Student: The target is a polyketide cyclase from Actinomycetes: MPTVEQSVEIALPPKDVWEYIAVAENWPNWENSMVECTQITDGPMGVGSRWHGVSRILGKRLEWTSEFTEYDPPRSSKSTSVESPVSFSQTTTCEEVGDGTRVTYRLDSESGLGGVFGKMADPIVTKAFSRTVRVSLENLADILVHAE

The starting design is a 93-residue minibinder: GKSPKEYFAQYLIVGIKLFIKENASLDGFDIDDDEDVEELMMIALAYALDPDGDPELKAEIDEEKDDDVEAAALENGDDPDFIEEMREVIKKL

Backbone model:
């Protein structure tokens, strides 16, 4: 069962959605927790590529390194923490729905998210981050719909 | 005694002060926006519950109420009336 899972429907085919989200320089434009992200490894985005980033969640900066363990454009990708205060896997899927796409952002963390935030209960941290993810997906939809 | 919501207001005050001490201001937030107030409420709770926070500020809250305050946040955190009450608390800081 995911720690966080949110979806948005965008009136563009998966290939067009994927073209935007596959450009790492775009990630801070829509993903509200993302402060910065840089590729560590040489070569194209794909399985084995590693990324170093900083996210701000509930006011705290979290520095992480992740690796793509699955990469199947324009349908899905999965990255897994290599070095992080919280172990996680993040999955993005683009499912064709009619003429558009349902984009799903999923985060899995077996340790839960609360430990990073002291005594704060996992459900509160999960609810707060889930809201951040929902808003981030709404930003993505707004960007893509209004790109013209 | 105080209700869980009234204890939450105390945690909000302390949490915002802790946040400002670390981040200098609330300039990144529009307190007229309900979603930003909701986010500030959760940030403040995270700061107030952090055991490593400034002990002088942390002494203003009773840690025995942590569970009650968390429960209040889960129950009321997206209630428009509660958000409005907490906006007014933030404005007075």

How does it sit on the target?

Tutor: Every structure and binding effect here is computed, not measured. Binder Met42 and Leu45 in helix 2, with Glu70 and Leu74 in helix 4, gather around Ile124 on a target helix. Binder Glu35, Glu38, Asp50 and Asp66 form salt bridges with target Arg134, Arg131, Lys60 and Lys119, respectively.

Student: E70N replaces the glutamate lying against target Ile124. Is weaker binding predicted than for the start?

Tutor: No, better binding is predicted, making this the incumbent, our best design so far. Asn70 hydrogen-bonds to the backbone of target Lys119 and Ala121 and touches Met120, Ala121 and Ile124. Its short amide seems well matched to that loop.

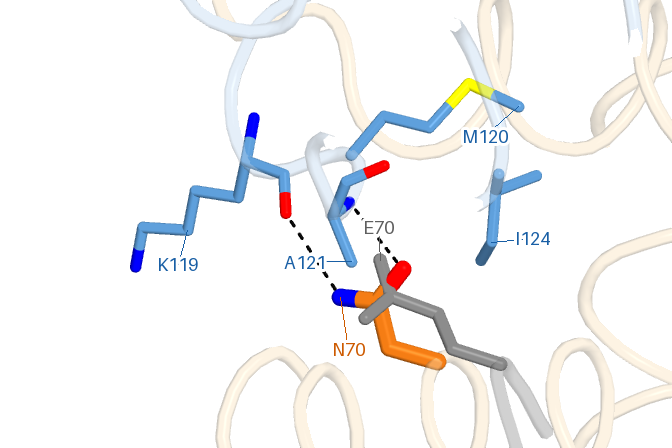
E70N beside target Lys119, Met120, Ala121 and Ile124, with the old side chain gray, the new one orange and target residues blue. These views use one predicted model apiece and draw its polar contacts as dashes; the discussion ignores those that don't recur across predictions.

Student: In helix 2, Glu35 pairs with target Arg131 and Arg134. Does E35Q gain or lose predicted affinity?

Tutor: Neither; predicted affinity is about the same, so the incumbent stays. Gln35 only grazes Arg131, suggesting those salt bridges are dispensable.

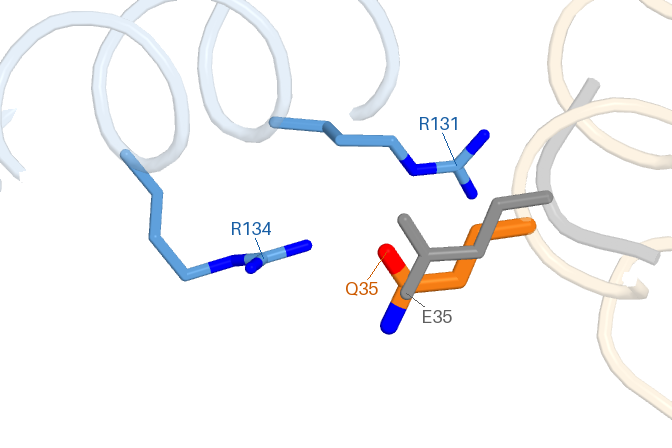
E35Q beside target Arg131 and Arg134.

Student: I16L in helix 1 and G28E in a loop alter residues without steady target contacts. What is the net effect?

Tutor: A predicted gain, and both mutations carry forward. Leu16 still has no lasting contact and Glu28 merely brushes target Arg56, so the contacts don't explain it.

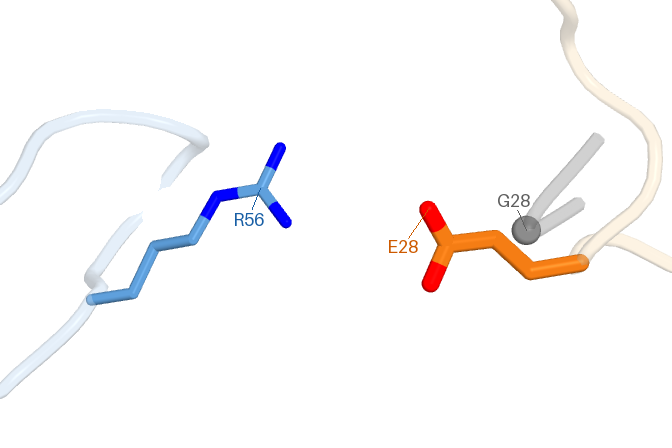
G28E beside target Arg56.

Student: Leu45 in helix 2 rests on target Met120 and Ile124. Is L45K predicted to bind less well than the incumbent?

Tutor: Yes, much weaker binding is predicted. The binder can no longer be placed with confidence, perhaps because burying a charge in this hydrophobic patch is costly.

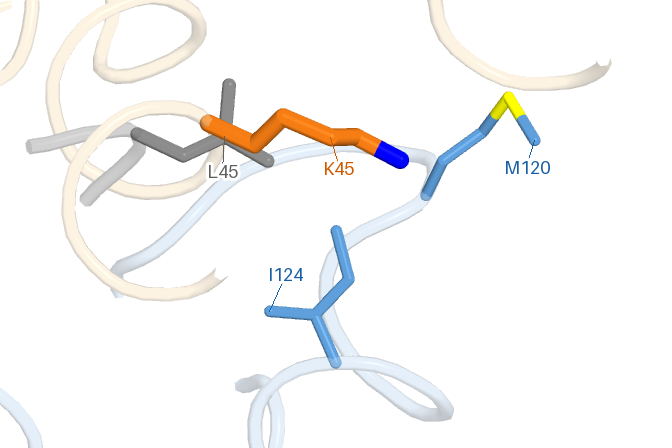
L45K beside target Met120 and Ile124.

Student: Ala73 in helix 4 scarcely reaches target Ile124. Tell me whether A73F gains or loses computed affinity.

Tutor: It is predicted to gain a great deal and becomes the incumbent. Phe73 presses against Ile124, and binder Met42 picks up target Leu58. The ring probably fills space that alanine leaves empty.

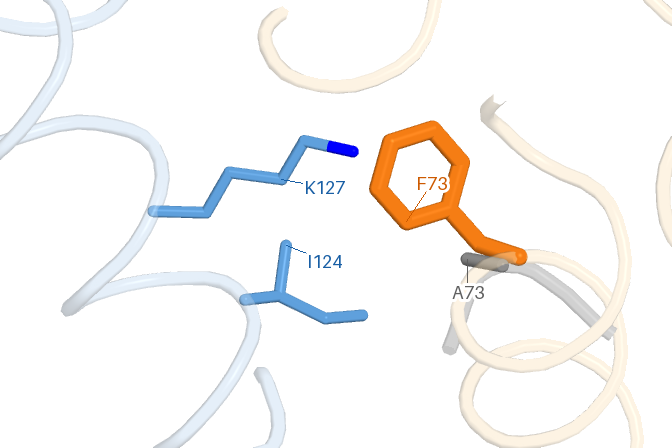
A73F beside target Ile124 and Lys127.

Student: Asn70 hydrogen-bonds to the target backbone at Lys119 and Ala121. What is the net effect of N70M?

Tutor: A loss in predicted binding. Met70 still touches target Met120, Ala121 and Ile124, but packing apparently cannot replace the lost hydrogen bonds.

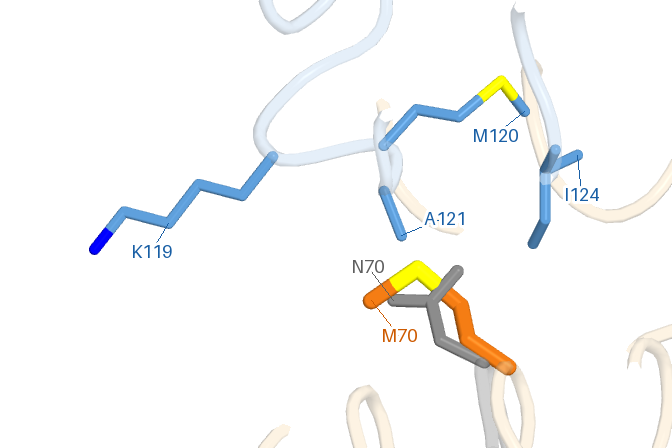
N70M beside target Lys119, Met120, Ala121 and Ile124.

Student: In helix 4, Asp66 pairs with target Lys119, while Asp67 has no steady partner. Is D66A with D67E expected to weaken binding?

Tutor: Yes, weaker binding is expected. Both new residues only skim target Met120. The lost Lys119 salt bridge is a plausible cause, though the mutations' effects cannot be separated.

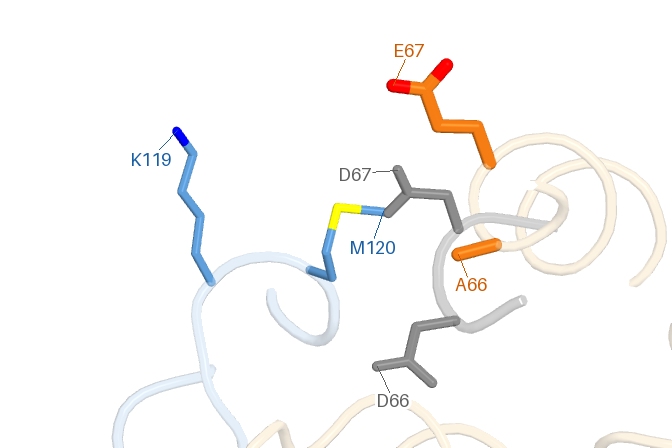
D66A and D67E beside target Lys119 and Met120.

Student: Tyr47 in helix 2 hydrogen-bonds to the backbone of target Gly59, and the binder's loop residue Asp50 pairs with target Lys60. Does Y47F with D50P gain or lose modelled affinity?

Tutor: Neither, by prediction, so the incumbent stands. Both polar links go, but Phe47 still lies against target Gly59 and Lys60, Pro50 meets target Phe117 and Gly118, and binder Ala46 gains a backbone hydrogen bond to Lys60. These may offset the losses.

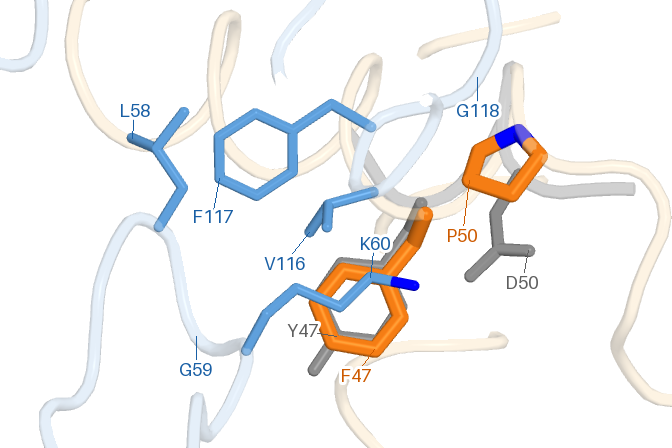
Y47F and D50P beside target Gly59, Lys60, Phe117 and Gly118.

Student: Leu74 in helix 4 touches target Pro123 and Ile124, and Asp78, in a binder loop, pairs with target Lys127. What do L74M and D78W do together?

Tutor: They cause a large predicted loss. Met74 keeps both partners, and it and Trp78 lean on Lys127, but the salt bridge disappears. This mutant alone cannot apportion the damage.

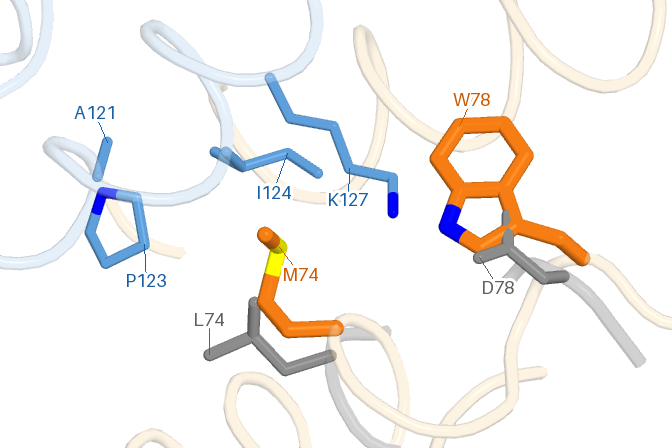
L74M and D78W beside target Pro123, Ile124 and Lys127.

Student: In helix 2, Met42 contacts target Leu58, Ile124, Lys127 and Ala128, and binder Ala46 also touches Leu58. Is the mutant with M42W and A46R expected to bind less well?

Tutor: Yes, far weaker binding is predicted. Trp42 loses Ile124. Arg46 hydrogen-bonds to the Leu58 backbone but sits near positively charged target Lys60, and binder Tyr47 loses its hold on target Gly59 and Lys60. Crowding and repulsion could both contribute.

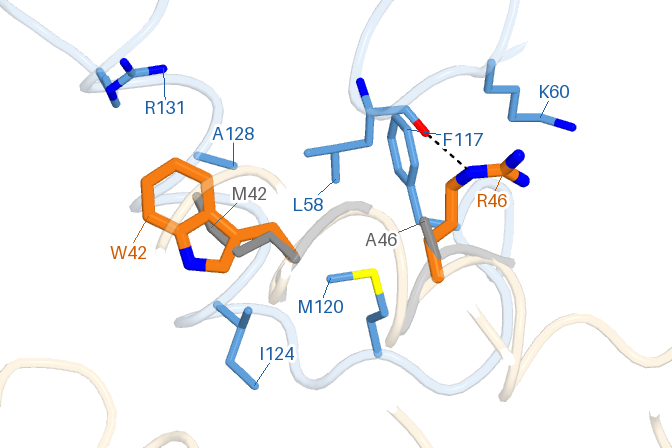
M42W and A46R beside target Leu58, Lys60, Ile124 and Ala128.

Student: D78W alone replaces the aspartate paired with target Lys127. Does computed affinity rise or fall?

Tutor: Predicted affinity falls sharply. Trp78 touches Lys127 but cannot balance its charge, suggesting the salt bridge matters. This mutation could account for the loss seen alongside L74M.

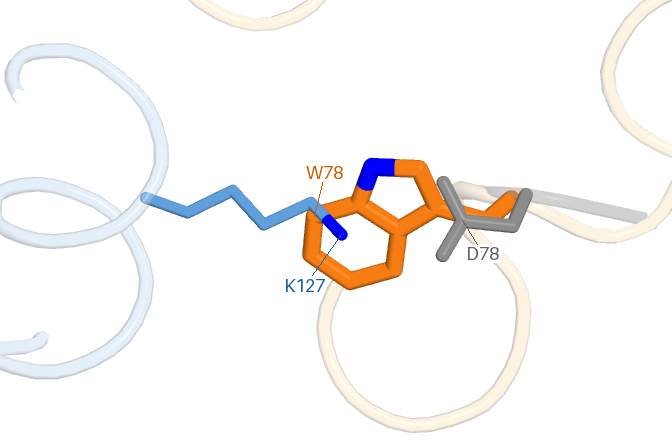
D78W beside target Lys127.

Student: Leu49 in helix 2 lies against target Lys119 and Met120. What is the net effect of L49N?

Tutor: A loss in modelled binding. Asn49 hardly reaches Lys119, and binder Leu45 and Asn70 also lose Met120. The leucine probably helps hold this hydrophobic cluster together.

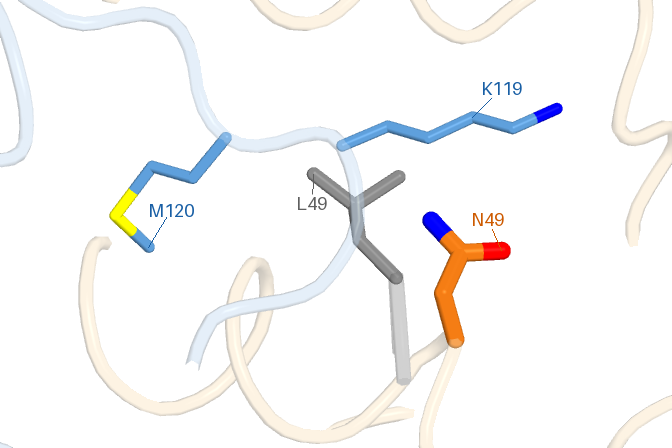
L49N beside target Lys119 and Met120.

Student: Glu38 in helix 2 now pairs with target Lys127, and Glu63 in helix 4 grazes target Lys119. Is E38D with E63D predicted to weaken binding?

Tutor: No, comparable binding is expected, and the incumbent stays. Asp38 keeps the salt bridge and Asp63 gives up only a marginal contact, so shorter acids seem sufficient.

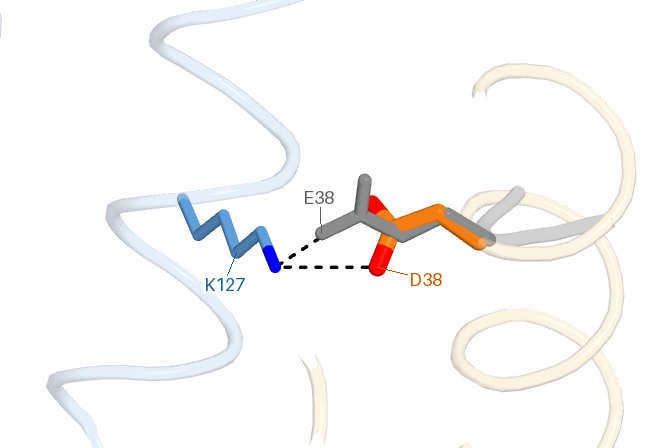
E38D beside target Lys127.

Student: Glu39 in helix 2 forms a salt bridge with target Arg131. Does E39M gain or lose predicted affinity?

Tutor: Computed affinity is essentially unchanged, and the mutation is not kept. Met39 lies along Arg131, so packing may substitute for the charge pair.

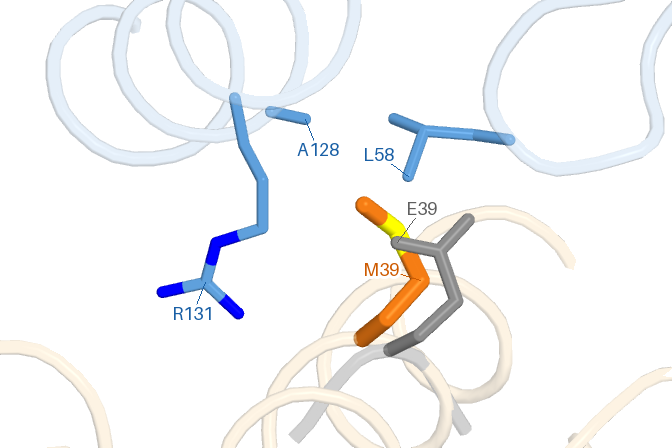
E39M beside target Leu58, Ala128 and Arg131.

Student: F73D replaces the ring resting on target Ile124. How does modelled binding change overall?

Tutor: A large loss is predicted. Asp73 makes no lasting target contact, and the binder shifts position. With phenylalanine beating both alanine and aspartate, this site appears to reward hydrophobic bulk.

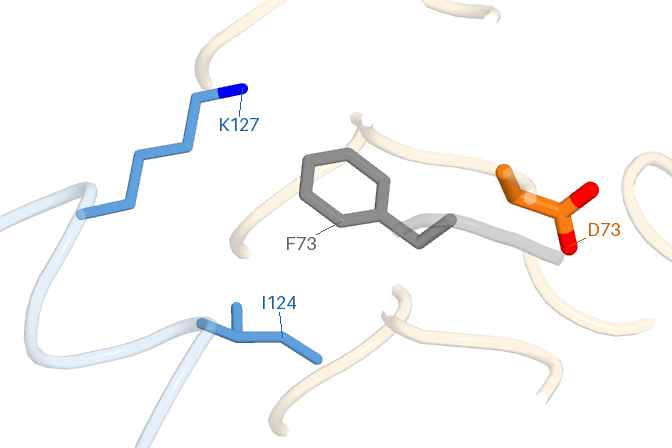
F73D beside target Ile124 and Lys127.

Student: N70F replaces the amide bonded to the backbone of target Lys119 and Ala121. Is weaker binding expected?

Tutor: Yes, much weaker binding is predicted. Phe70 touches target Pro123 and Ile124 but loses the loop contacts. Like methionine, it cannot make the hydrogen bonds, and its ring probably fits this spot less well still.

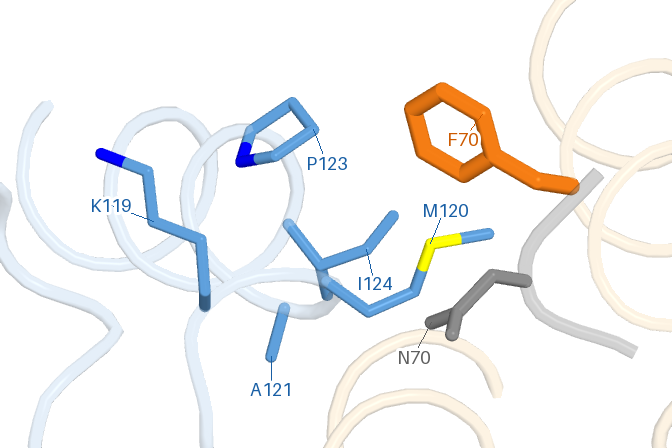
N70F beside target Lys119, Ala121, Pro123 and Ile124.

Student: Which design ranks best overall?

Tutor: The one carrying I16L, G28E, E70N and A73F: GKSPKEYFAQYLIVGLKLFIKENASLDEFDIDDDEDVEELMMIALAYALDPDGDPELKAEIDEEKDDDVNAAFLENGDDPDFIEEMREVIKKL

It is predicted to bind far better than the start, with a confidently modelled interface.

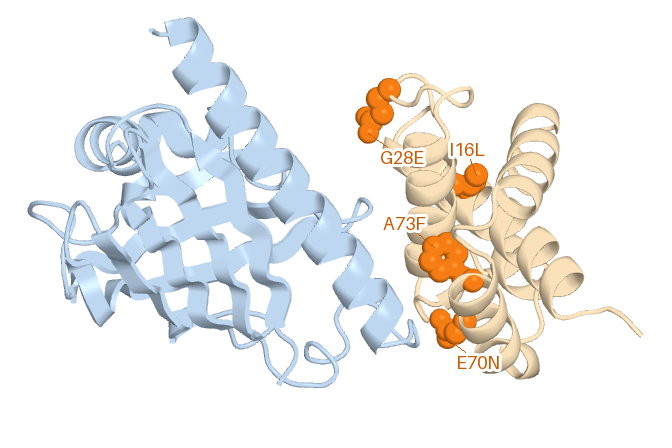
The whole final complex, with the target pale blue, the binder pale orange and side chains that differ from the start as orange spheres.

Student: What does this target want from a binder?

Tutor: The predictions favor hydrophobic side chains from helices 2 and 4 over target Ile124, Met120 and Leu58. Binder Phe73, Leu45 and Leu49 have the clearest support, with Met42 and Leu74 completing the patch. They also favor a small amide at binder position 70 to bond with the target loop's backbone, an acid at 78 facing target Lys127, and probably another at 66 facing target Lys119.

Binder positions 35, 38, 39 and 63 tolerate the mutations tried, as do 47 and 50 when changed together. The predictions argue against charged or polar residues at 45, 49 and 73, large hydrophobic ones at 70, tryptophan at 78, and tryptophan at 42 combined with arginine at 46.